# Mutating a nanobody against a thioredoxin domain-containing protein

Target, a thioredoxin domain-containing protein from Betaproteobacteria: MSNRLMSNLLVACLCAEWCDTCRKYRPDFVALGQEFSQHRFVWIDIEDQGDLVIDIEIENFPTLLVAQGSRLLFAGTMLPHIGHLRRLLQTLDESAVPQVGELSPVELAAFHTLAAQLDRGKA

Starting nanobody, numbered sequentially along its chain: QVQLQESGGGLVQPGGSLRLSCAASGTTSRNRFMGWYRQAPGKERELVASISSGGRTYYAESVEGRFTISRDNVKNTLYLQMNSLKPEDTAMYYCRDHGHGSWGQGTQVTVSS

In silico complex, binder last:
């Protein structure tokens, strides 16, 4: 049976303004944030906010982080069609298995650090 | 902190080739995008090419097919092979490490008959 949608998630998108895919994705990301107003959507430009992502290896765009507090629910590259992120947010519940792919312990630690930094920034 | 030093610029005839190098030292960007930008007089600095640590590349439309970006992660060196150079490629070329927001000092490329 379906669980109710989670609230207060951090949804961060790591992108670069010089990437055409990122420029096309951003309006959809912003609109999705209005649709899921119970969550905090954050756009991170790796050029402008490099300090936040200095330890994260980014191989492709968009790279998404979805977290509840310090708990990672998703971390990695996502196809640049907003329906994938929408579907993820619609299906997450408190029992969901985190979708972190085959990230190394070092990569996982970097995403945990980013989630913690962004969580502190909302105060 | 990372330090970047560009080299390889110069004066070349239209249709010629140059290879730019960017030596990086300090805390390296091995696991980050690095890129080449250029700035012509009176114009904004623009991306020319970018490459990830894993070798994924991005090119400005104006240089695709003529320029090739590459990196040597062991030497911490970024390269830009520029072929079929045109007068509009004349600019100061800058290396960048996106993780630190760092720029090199630039190397001048001038394409003129």
């Amino acid at each position: 049976m379906s669980n109710r949608l989670m609230s207060n998630l951090l949804v961060a998108c790591l992108c670069a303004e010089w990437c055409d895919t990122c420029r096309k994705y951003r309006p959809d990301f912003v609109a999705l944030g209005q649709e899921f107003s119970q969550h905090r959507f954050v756009w991170i430009d790796i050029e402008d906010q490099g300090d936040l992502v200095i330890d994260i290896e980014i191989e492709n765009f968009p790279t998404l982080l979805v977290a509840q507090g310090s708990r990672l629910l998703f971390a990695g590259t996502m196809l640049p069609h907003i329906g994938h992120l929408r579907r993820l947010l619609q299906t997450l519940d408190e029992s969901a298995v985190p979708q972190v792919g085959e990230l190394s312990p070092v990569e996982l630690a970097a995403f945990h650090t980013l989630a913690a930094q962004l969580d502190r920034g909302k105060a | 902190q990372v330090q970047l030093q560009e080299s390889g610029g110069g004066l070349v005839q239209p249709g010629g080739s140059l290879r730019l190098s960017c030596a990086a030292s300090g805390t390296t960007s091995r696991n980050r995008f690095m890129g080449w930008y250029r700035q012509a007089p009176g114009k904004e600095r623009e991306l020319v090419a970018s490459i990830s640590s894993g070798g994924r590349t991005y090119y400005a439309e104006s240089v695709e097919g003529r320029f090739t970006i590459s990196r040597d992660n062991v030497k911490n060196t970024l390269y830009l092979q520029m072929n079929s150079l045109k007068p509009e490629d004349t600019a100061m070329y800058y290396c960048r490490d996106h993780g630190h927001g760092s720029w090199g000092q630039g190397t001048q490329v001038t394409v003129s008959s």

All structures and binding effects here are computed estimates, which only experiments could confirm.

Mutant 1. In the computational screen, S52T/G99A/H100Q was predicted to weaken binding relative to the starting design, which remained the baseline. Originally, the binder's Ser52 in CDR2 hydrogen-bonded to target Glu59, while in CDR3 Gly99 grazed the target and His100 rested against target Ile54. The mutant could not be placed reliably, and no single mutation could be blamed.

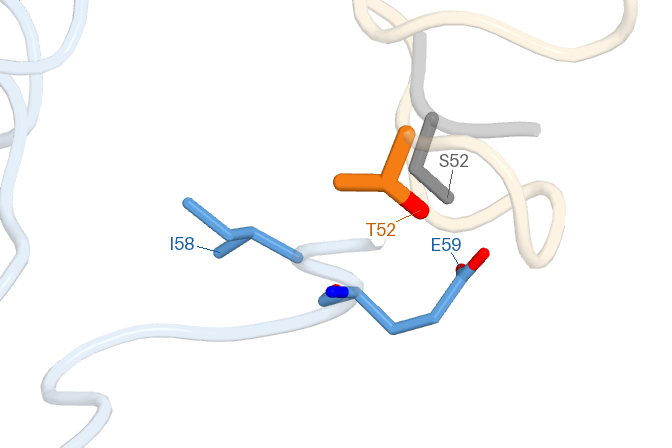
S52T overlaid on the earlier pose near Ile58 and Glu59, with the old side chain gray, the new one orange and target residues blue. Dashes in these pictures mark polar contacts in a single prediction; the text follows the consensus of the predictions, so the two can differ.

Mutant 2. The model suggested that G54A left affinity about where it was. Like the glycine, Ala54 in CDR2 made a backbone hydrogen bond to target Glu59, and it also nestled against that residue. Elsewhere, binder Tyr58 lost its hydrogen bond to target Asn60. A methyl group seemed tolerable here, but the baseline kept glycine.

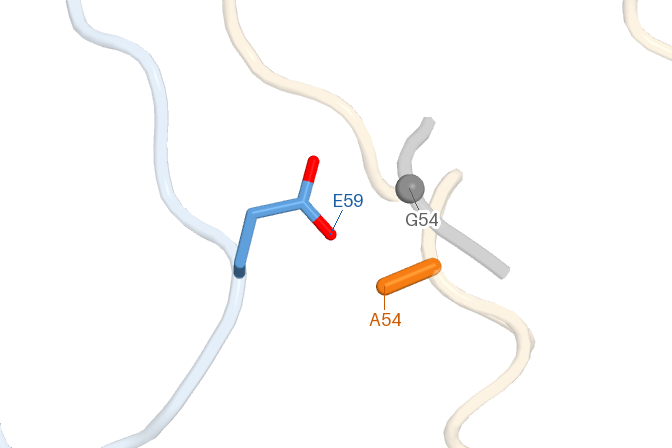
G54A beside target Glu59.

Mutant 3. With G54N, interaction with the target was predicted to be disfavoured. No dependable pose emerged to show what became of the backbone bond to target Glu59. Since alanine had been tolerated, this part of CDR2 may accommodate only a very small side chain.

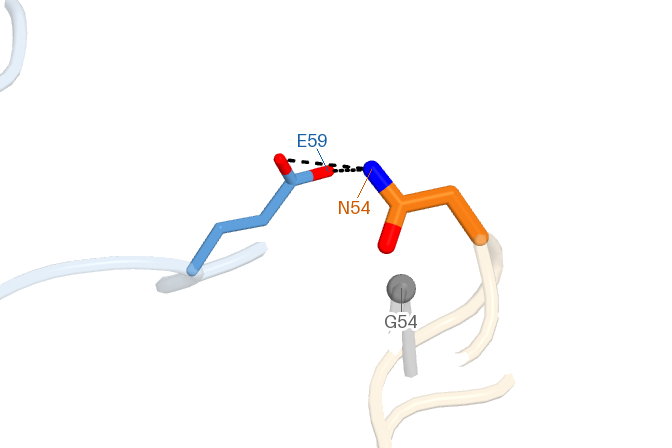
G54N beside target Glu59.

Mutant 4. S53K/R56N/Y58F versus the baseline, in predicted binding: advantage to the mutant, which became the new baseline. In CDR2, Lys53 gave up the serine's hydrogen bonds to target Glu57 and Glu59 and only brushed them, although its positive charge may suit that acidic stretch. Asn56 bonded to the backbone of target Glu59, whereas the arginine had engaged target Asn60. Phe58 kept the ring's contacts with target Trp18, Cys19 and Phe61 but lost the bond to Asn60. Binder Asn31 also gained a backbone-to-backbone bond with target Ile54. The credit belonged to the set as a whole.

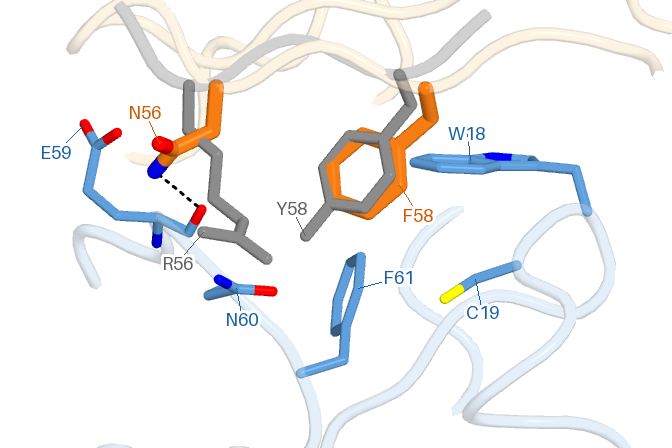
Y58F and R56N with target Trp18, Cys19, Glu59, Asn60 and Phe61.

Mutant 5. The binder next received S29R/G55Y/N56V, and the predicted outcome was a steep decline. In the baseline, CDR1 Ser29 lay against target Ile54, and Gly55 and Asn56 in CDR2 sat by target Glu59. Valine cannot hydrogen-bond through its side chain as asparagine can, and the other two mutations added considerable bulk. Without a credible pose, these remained only possible causes.

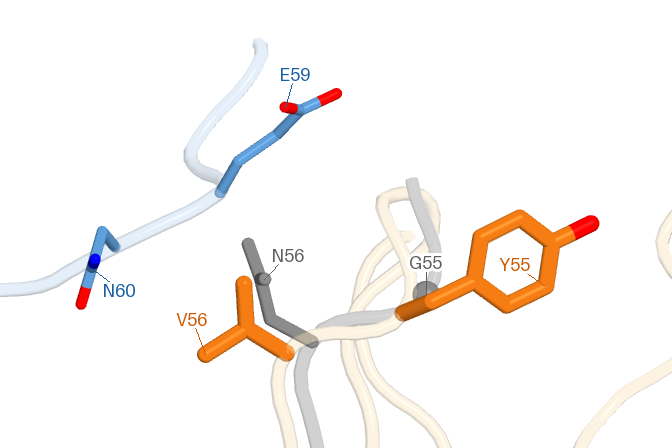
N56V and G55Y near target Glu59 and Asn60.

Mutant 6. For the modelled complex, S29P/S52A/R96N was a strongly affinity-reducing change. It constrained the CDR1 backbone with proline, removed the hydroxyl that bonded to target Glu59, and took away the charge behind the salt bridge between CDR3 Arg96 and target Glu47. The mutant's position on the target was uncertain, and the three effects could not be separated.

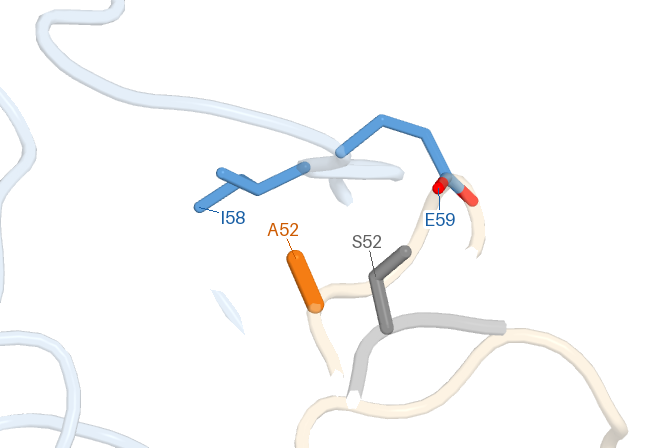
S52A overlaid on the earlier pose near target Ile58 and Glu59.

Mutant 7. The screen predicted that K53N/N56R/G99A would weaken binding. Binder Lys53 and Gly99 had made only glancing contacts, while Asn56 had bonded to the backbone of target Glu59. No trustworthy pose was found. G99A had now appeared in two weaker mutants, but never alone, so the case against it stayed circumstantial.

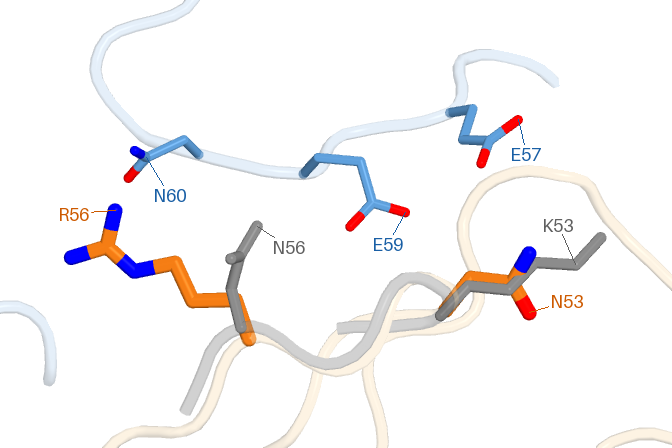
N56R and K53N near target Glu57, Glu59 and Asn60.

Mutant 8. According to the model, F58Y left affinity essentially unchanged. The restored tyrosine regained its hydrogen bond to target Asn60 and, like phenylalanine, lay against target Trp18, Cys19 and Phe61. The ring therefore seemed to matter more than the hydroxyl, and the gain in mutant 4 probably came from its other mutations. Phe58 stayed.

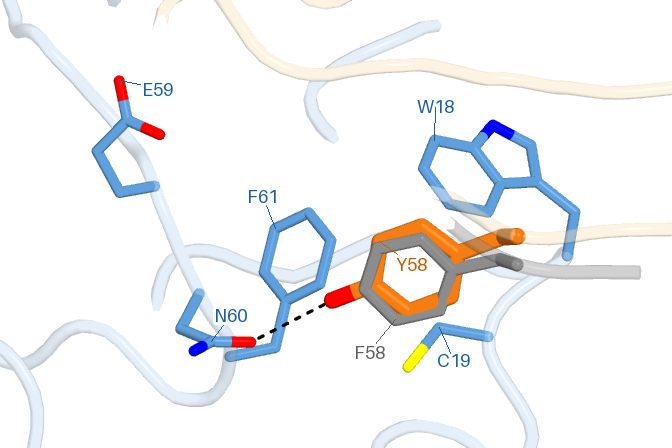
F58Y with target Trp18, Cys19, Glu59, Asn60 and Phe61.

Mutant 9. With R30S, the computed interaction was largely unaffected, and the baseline stood. Arg30 in CDR1 had formed a salt bridge with target Glu57 and hydrogen bonds to the backbone of target Ile54 and Asp55. Serine merely skimmed Ile54. Those polar contacts apparently added little, perhaps because water competes well for such groups.

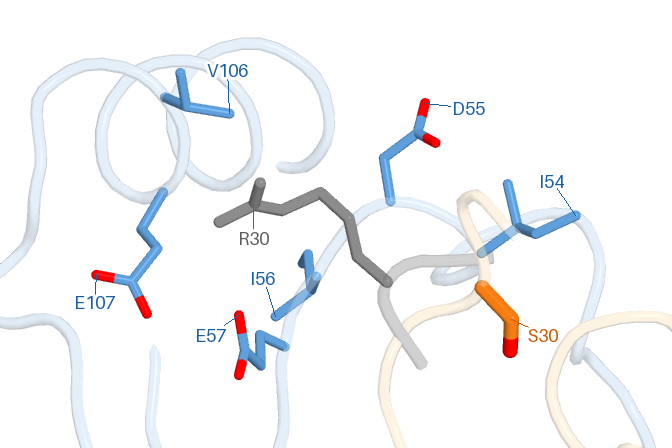
R30S near target Ile54, Asp55, Ile56 and Glu57.

Mutant 10. Between H98V and the baseline, the predicted advantage went to the mutant by a wide margin, making it the new baseline. His98 in CDR3 had hydrogen-bonded to target Trp18 and Glu47. Valine dropped those bonds, stayed against both residues and also reached target Ile46. Binder Tyr37 now met target Glu47, binder His100 bonded to target Asp51, and CDR1 rearranged its hold on target Ile54, with Arg32 taking over from residues 29 to 31. A compact, nonpolar side chain probably suited the Trp18 and Ile46 surface better and let its neighbours settle.

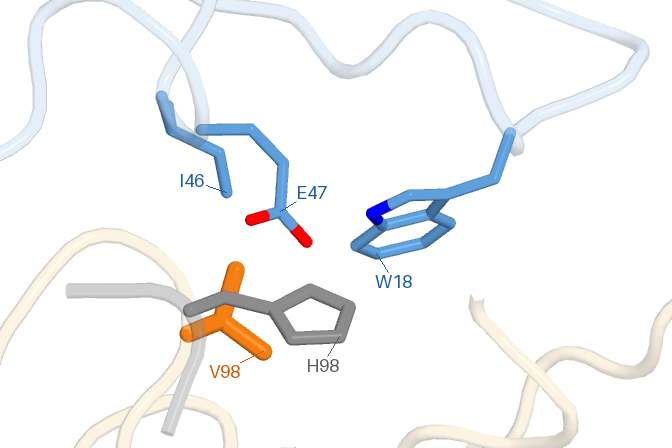
H98V with target Trp18, Ile46 and Glu47.

Mutant 11. When the binder was changed by R32H/S52F/K53S, predicted binding fell sharply. His32 in CDR1 lost the arginine's bond to the backbone of target Ile54, and Ser53 made only faint contact. Phe52 exchanged the hydrogen bond to target Glu59 for contacts spanning target Ile58 to Phe61. Meanwhile, binder Phe33 lost Ile58 and Phe61 while gaining Ile46, and binder Phe58 also lost Phe61. The new ring may have crowded out the existing ones, though it was not tested alone.

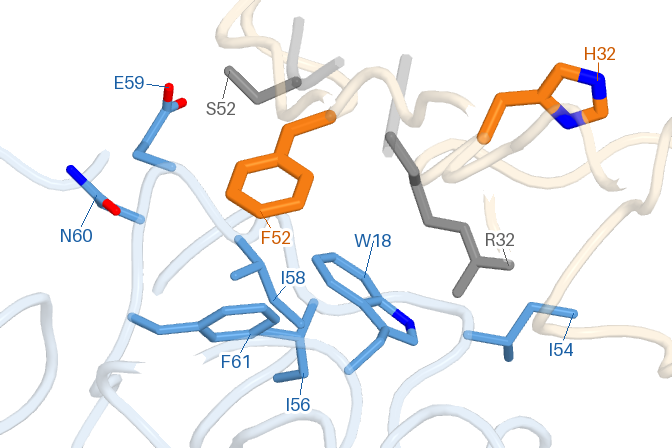
S52F and R32H with target Trp18, Ile54 and Ile58 to Phe61.

Mutant 12. In the model, S52E was a markedly affinity-reducing mutation. Glu52 engaged target Asn60 instead of Glu59, and the binder shifted. Despite some new contacts, binder Gly54 and Asn56 lost their bonds to Glu59, and Arg32 lost its bond to target Ile54. A longer, negative side chain was probably both cramped and repelled beside the target's glutamate.

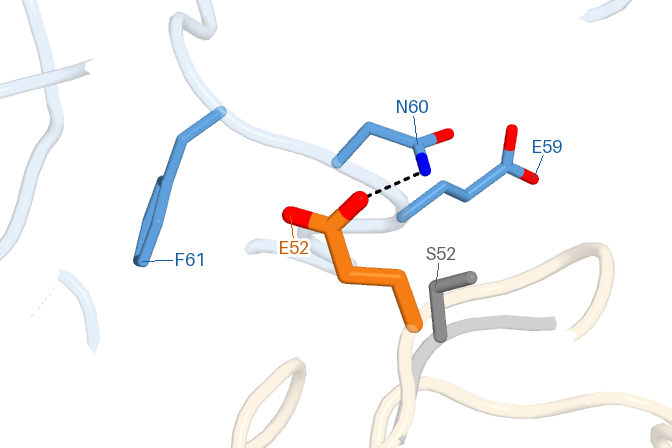
S52E near target Glu59, Asn60 and Phe61, with the old binder overlaid on the new pose.

Mutant 13. N31Y was predicted in the screen to leave binding much the same. Asn31 in CDR1 had only grazed target Glu57, and tyrosine found no lasting partner. Binder His100 picked up contacts with target Gly50, to no evident benefit. Position 31 appeared peripheral, and the mutation was not kept.

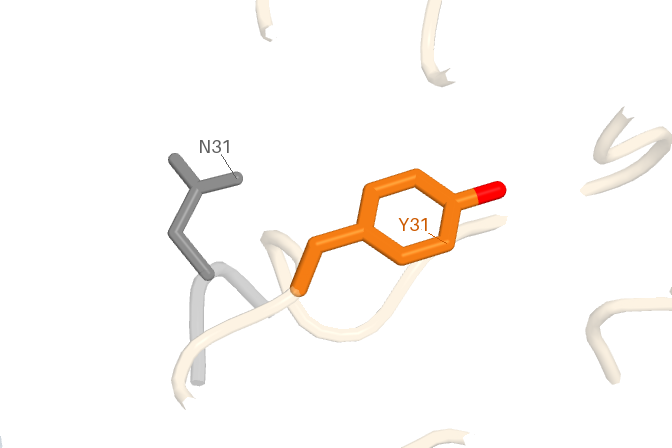
N31Y with the old binder overlaid on the new pose and no target residue close enough to draw.

Mutant 14. The model indicated that F58R left affinity far lower than before. Phenylalanine had covered target Trp18, Cys19 and Phe61, whereas arginine scarcely reached Trp18. The pose moved, and in CDR3 Val98 lost contact with target Glu47 and His100 lost its bond to target Asp51. Together with mutant 8, this suggested that the hydrophobic patch called for an aromatic ring, which a flexible, charged chain could not replace.

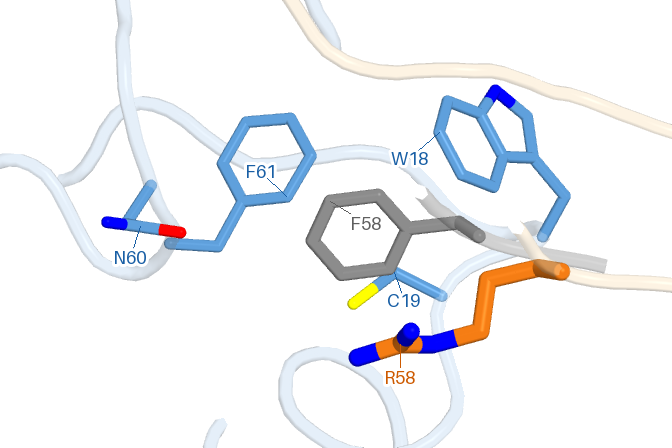
F58R with target Trp18, Cys19, Asn60 and Phe61.

Mutant 15. Under R30K, the interaction was expected to be nearly unaffected, so arginine stayed. In this baseline, binder Arg30 formed a salt bridge with target Asp55. Lysine kept the charge but held no stable contact, and binder Arg32 lost its bond to target Ile54. As with serine, the contacts of Arg30 looked dispensable.

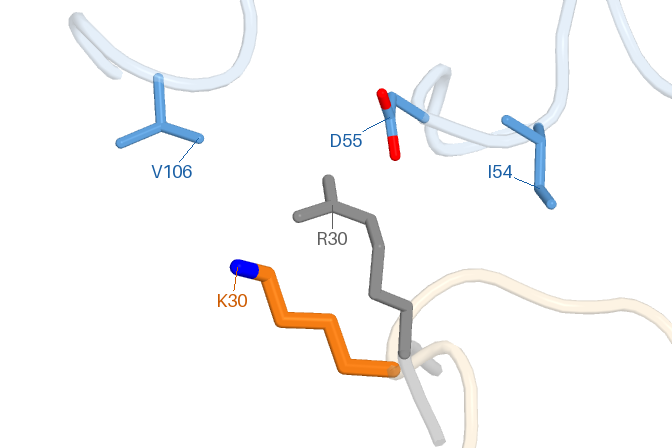
R30K near target Ile54, Asp55 and Val106.

Mutant 16. R30E/N56G/R96L versus the baseline: a large predicted advantage to the baseline. The mutations reversed the charge facing target Asp55, removed the side chain by the backbone of target Glu59, and eliminated the salt-bridge partner of target Glu47. The model found no convincing pose. Both mutants lacking Arg96 had fared very poorly, which hinted at its importance without isolating it.

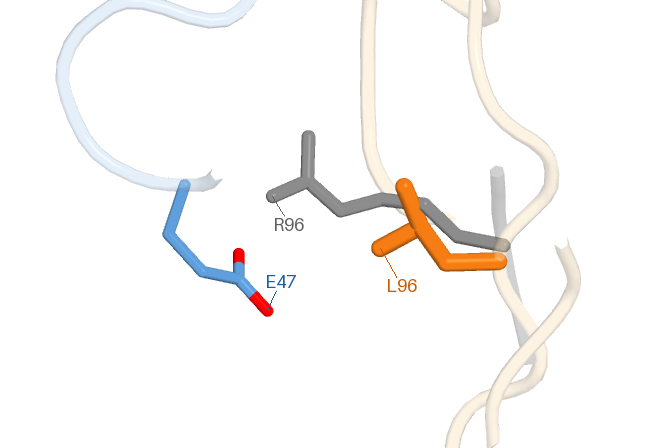
R96L overlaid on the earlier pose beside target Glu47.

Mutant 17. The single mutation S50A was made, and the predicted outcome was an improvement that set a new baseline. Both serine and alanine at this CDR2 position sat against target Trp18. With alanine, binder Phe33 also reached target Ile46, and binder Phe58 reached target Asn60. Removing a hydroxyl from beside the indole ring plausibly made a better nonpolar fit, echoing H98V.

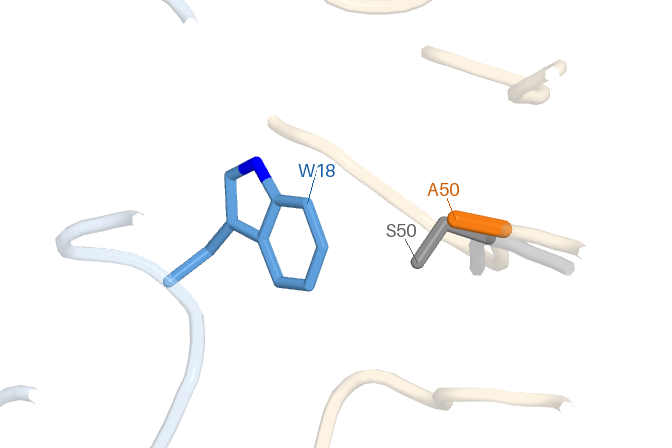
S50A against target Trp18.

Mutant 18. F33G/S52T/V98I was computed to be a severely affinity-reducing change. Phe33 in CDR1 had spanned target Trp18, Ile46, Ile58 and Phe61, and glycine offered nothing to fill that space. The other mutations enlarged Ser52 by target Glu59 and Val98 by target Ile46 and Glu47. Loss of the ring was a likely cause, but the mutations came together and gave no reliable pose.

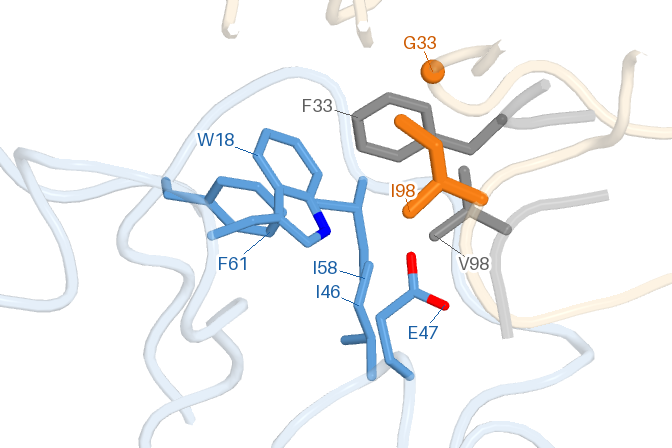
V98I and F33G with target Trp18, Ile46, Glu47, Ile58 and Phe61.

Mutant 19. In the screen, S52A was predicted to leave binding about unchanged, and it was not adopted. Alanine lost the hydrogen bond to target Glu59 but stayed against it, while binder Gly55 and Asn56 gained backbone bonds to that residue. Binder Phe33 lost contact with target Trp18, and Val98 with target Glu47. Small size seemed more important than the hydroxyl at position 52, so the decline in mutant 6 more likely arose from S29P or R96N.

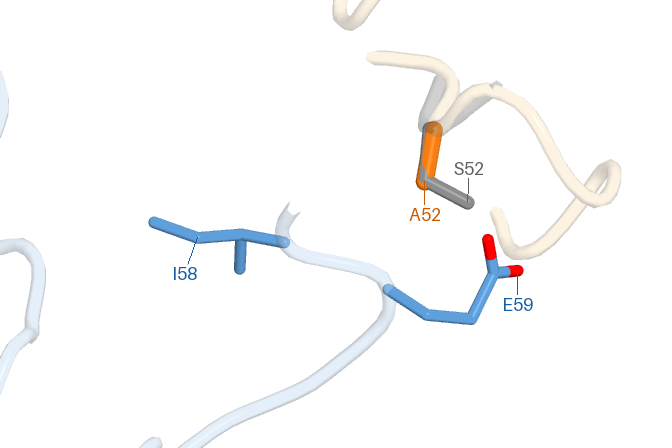
S52A near target Ile58 and Glu59.

The best design overall was mutant 17, carrying S50A/S53K/R56N/Y58F/H98V. It had a confidently modelled interface and was predicted to bind far better than the starting nanobody.

Final sequence: QVQLQESGGGLVQPGGSLRLSCAASGTTSRNRFMGWYRQAPGKERELVAAISKGGNTFYAESVEGRFTISRDNVKNTLYLQMNSLKPEDTAMYYCRDVGHGSWGQGTQVTVSS

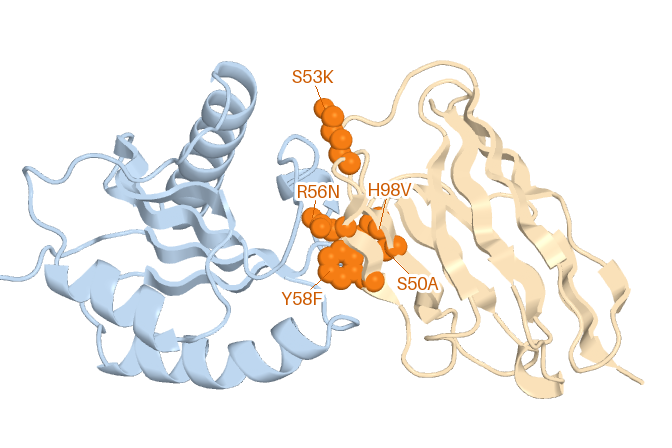
The final complex, with the target pale blue, the binder pale orange and side chains that differ from the start as orange spheres.

Against this target, the predictions favoured nonpolar cover for Trp18, Ile46, Ile58 and Phe61. The binder supplied it with aromatic rings at 33 and 58, framework Leu47, and compact side chains at 50 and 98, where alanine and valine each outperformed a polar residue. Phenylalanine and tyrosine served about equally at 58.

Around that patch, the favoured design complemented the target's acidic residues. Binder Arg96, Tyr37 and the Gly99 backbone engaged target Glu47, binder Lys53 paired with target Glu57, and binder Ser52, Gly54 and Asn56 held target Glu59. Most of these contacts were not tested singly, and the mutations tried alone at binder positions 30 and 31 made little difference.

The predictions favoured keeping binder positions 52 and 54 small, and argued against glutamate at 52, asparagine at 54 and arginine at 58. On the weaker evidence of combined mutations, they also discouraged a bulky ring at 52 and the removal of Phe33 or Arg96.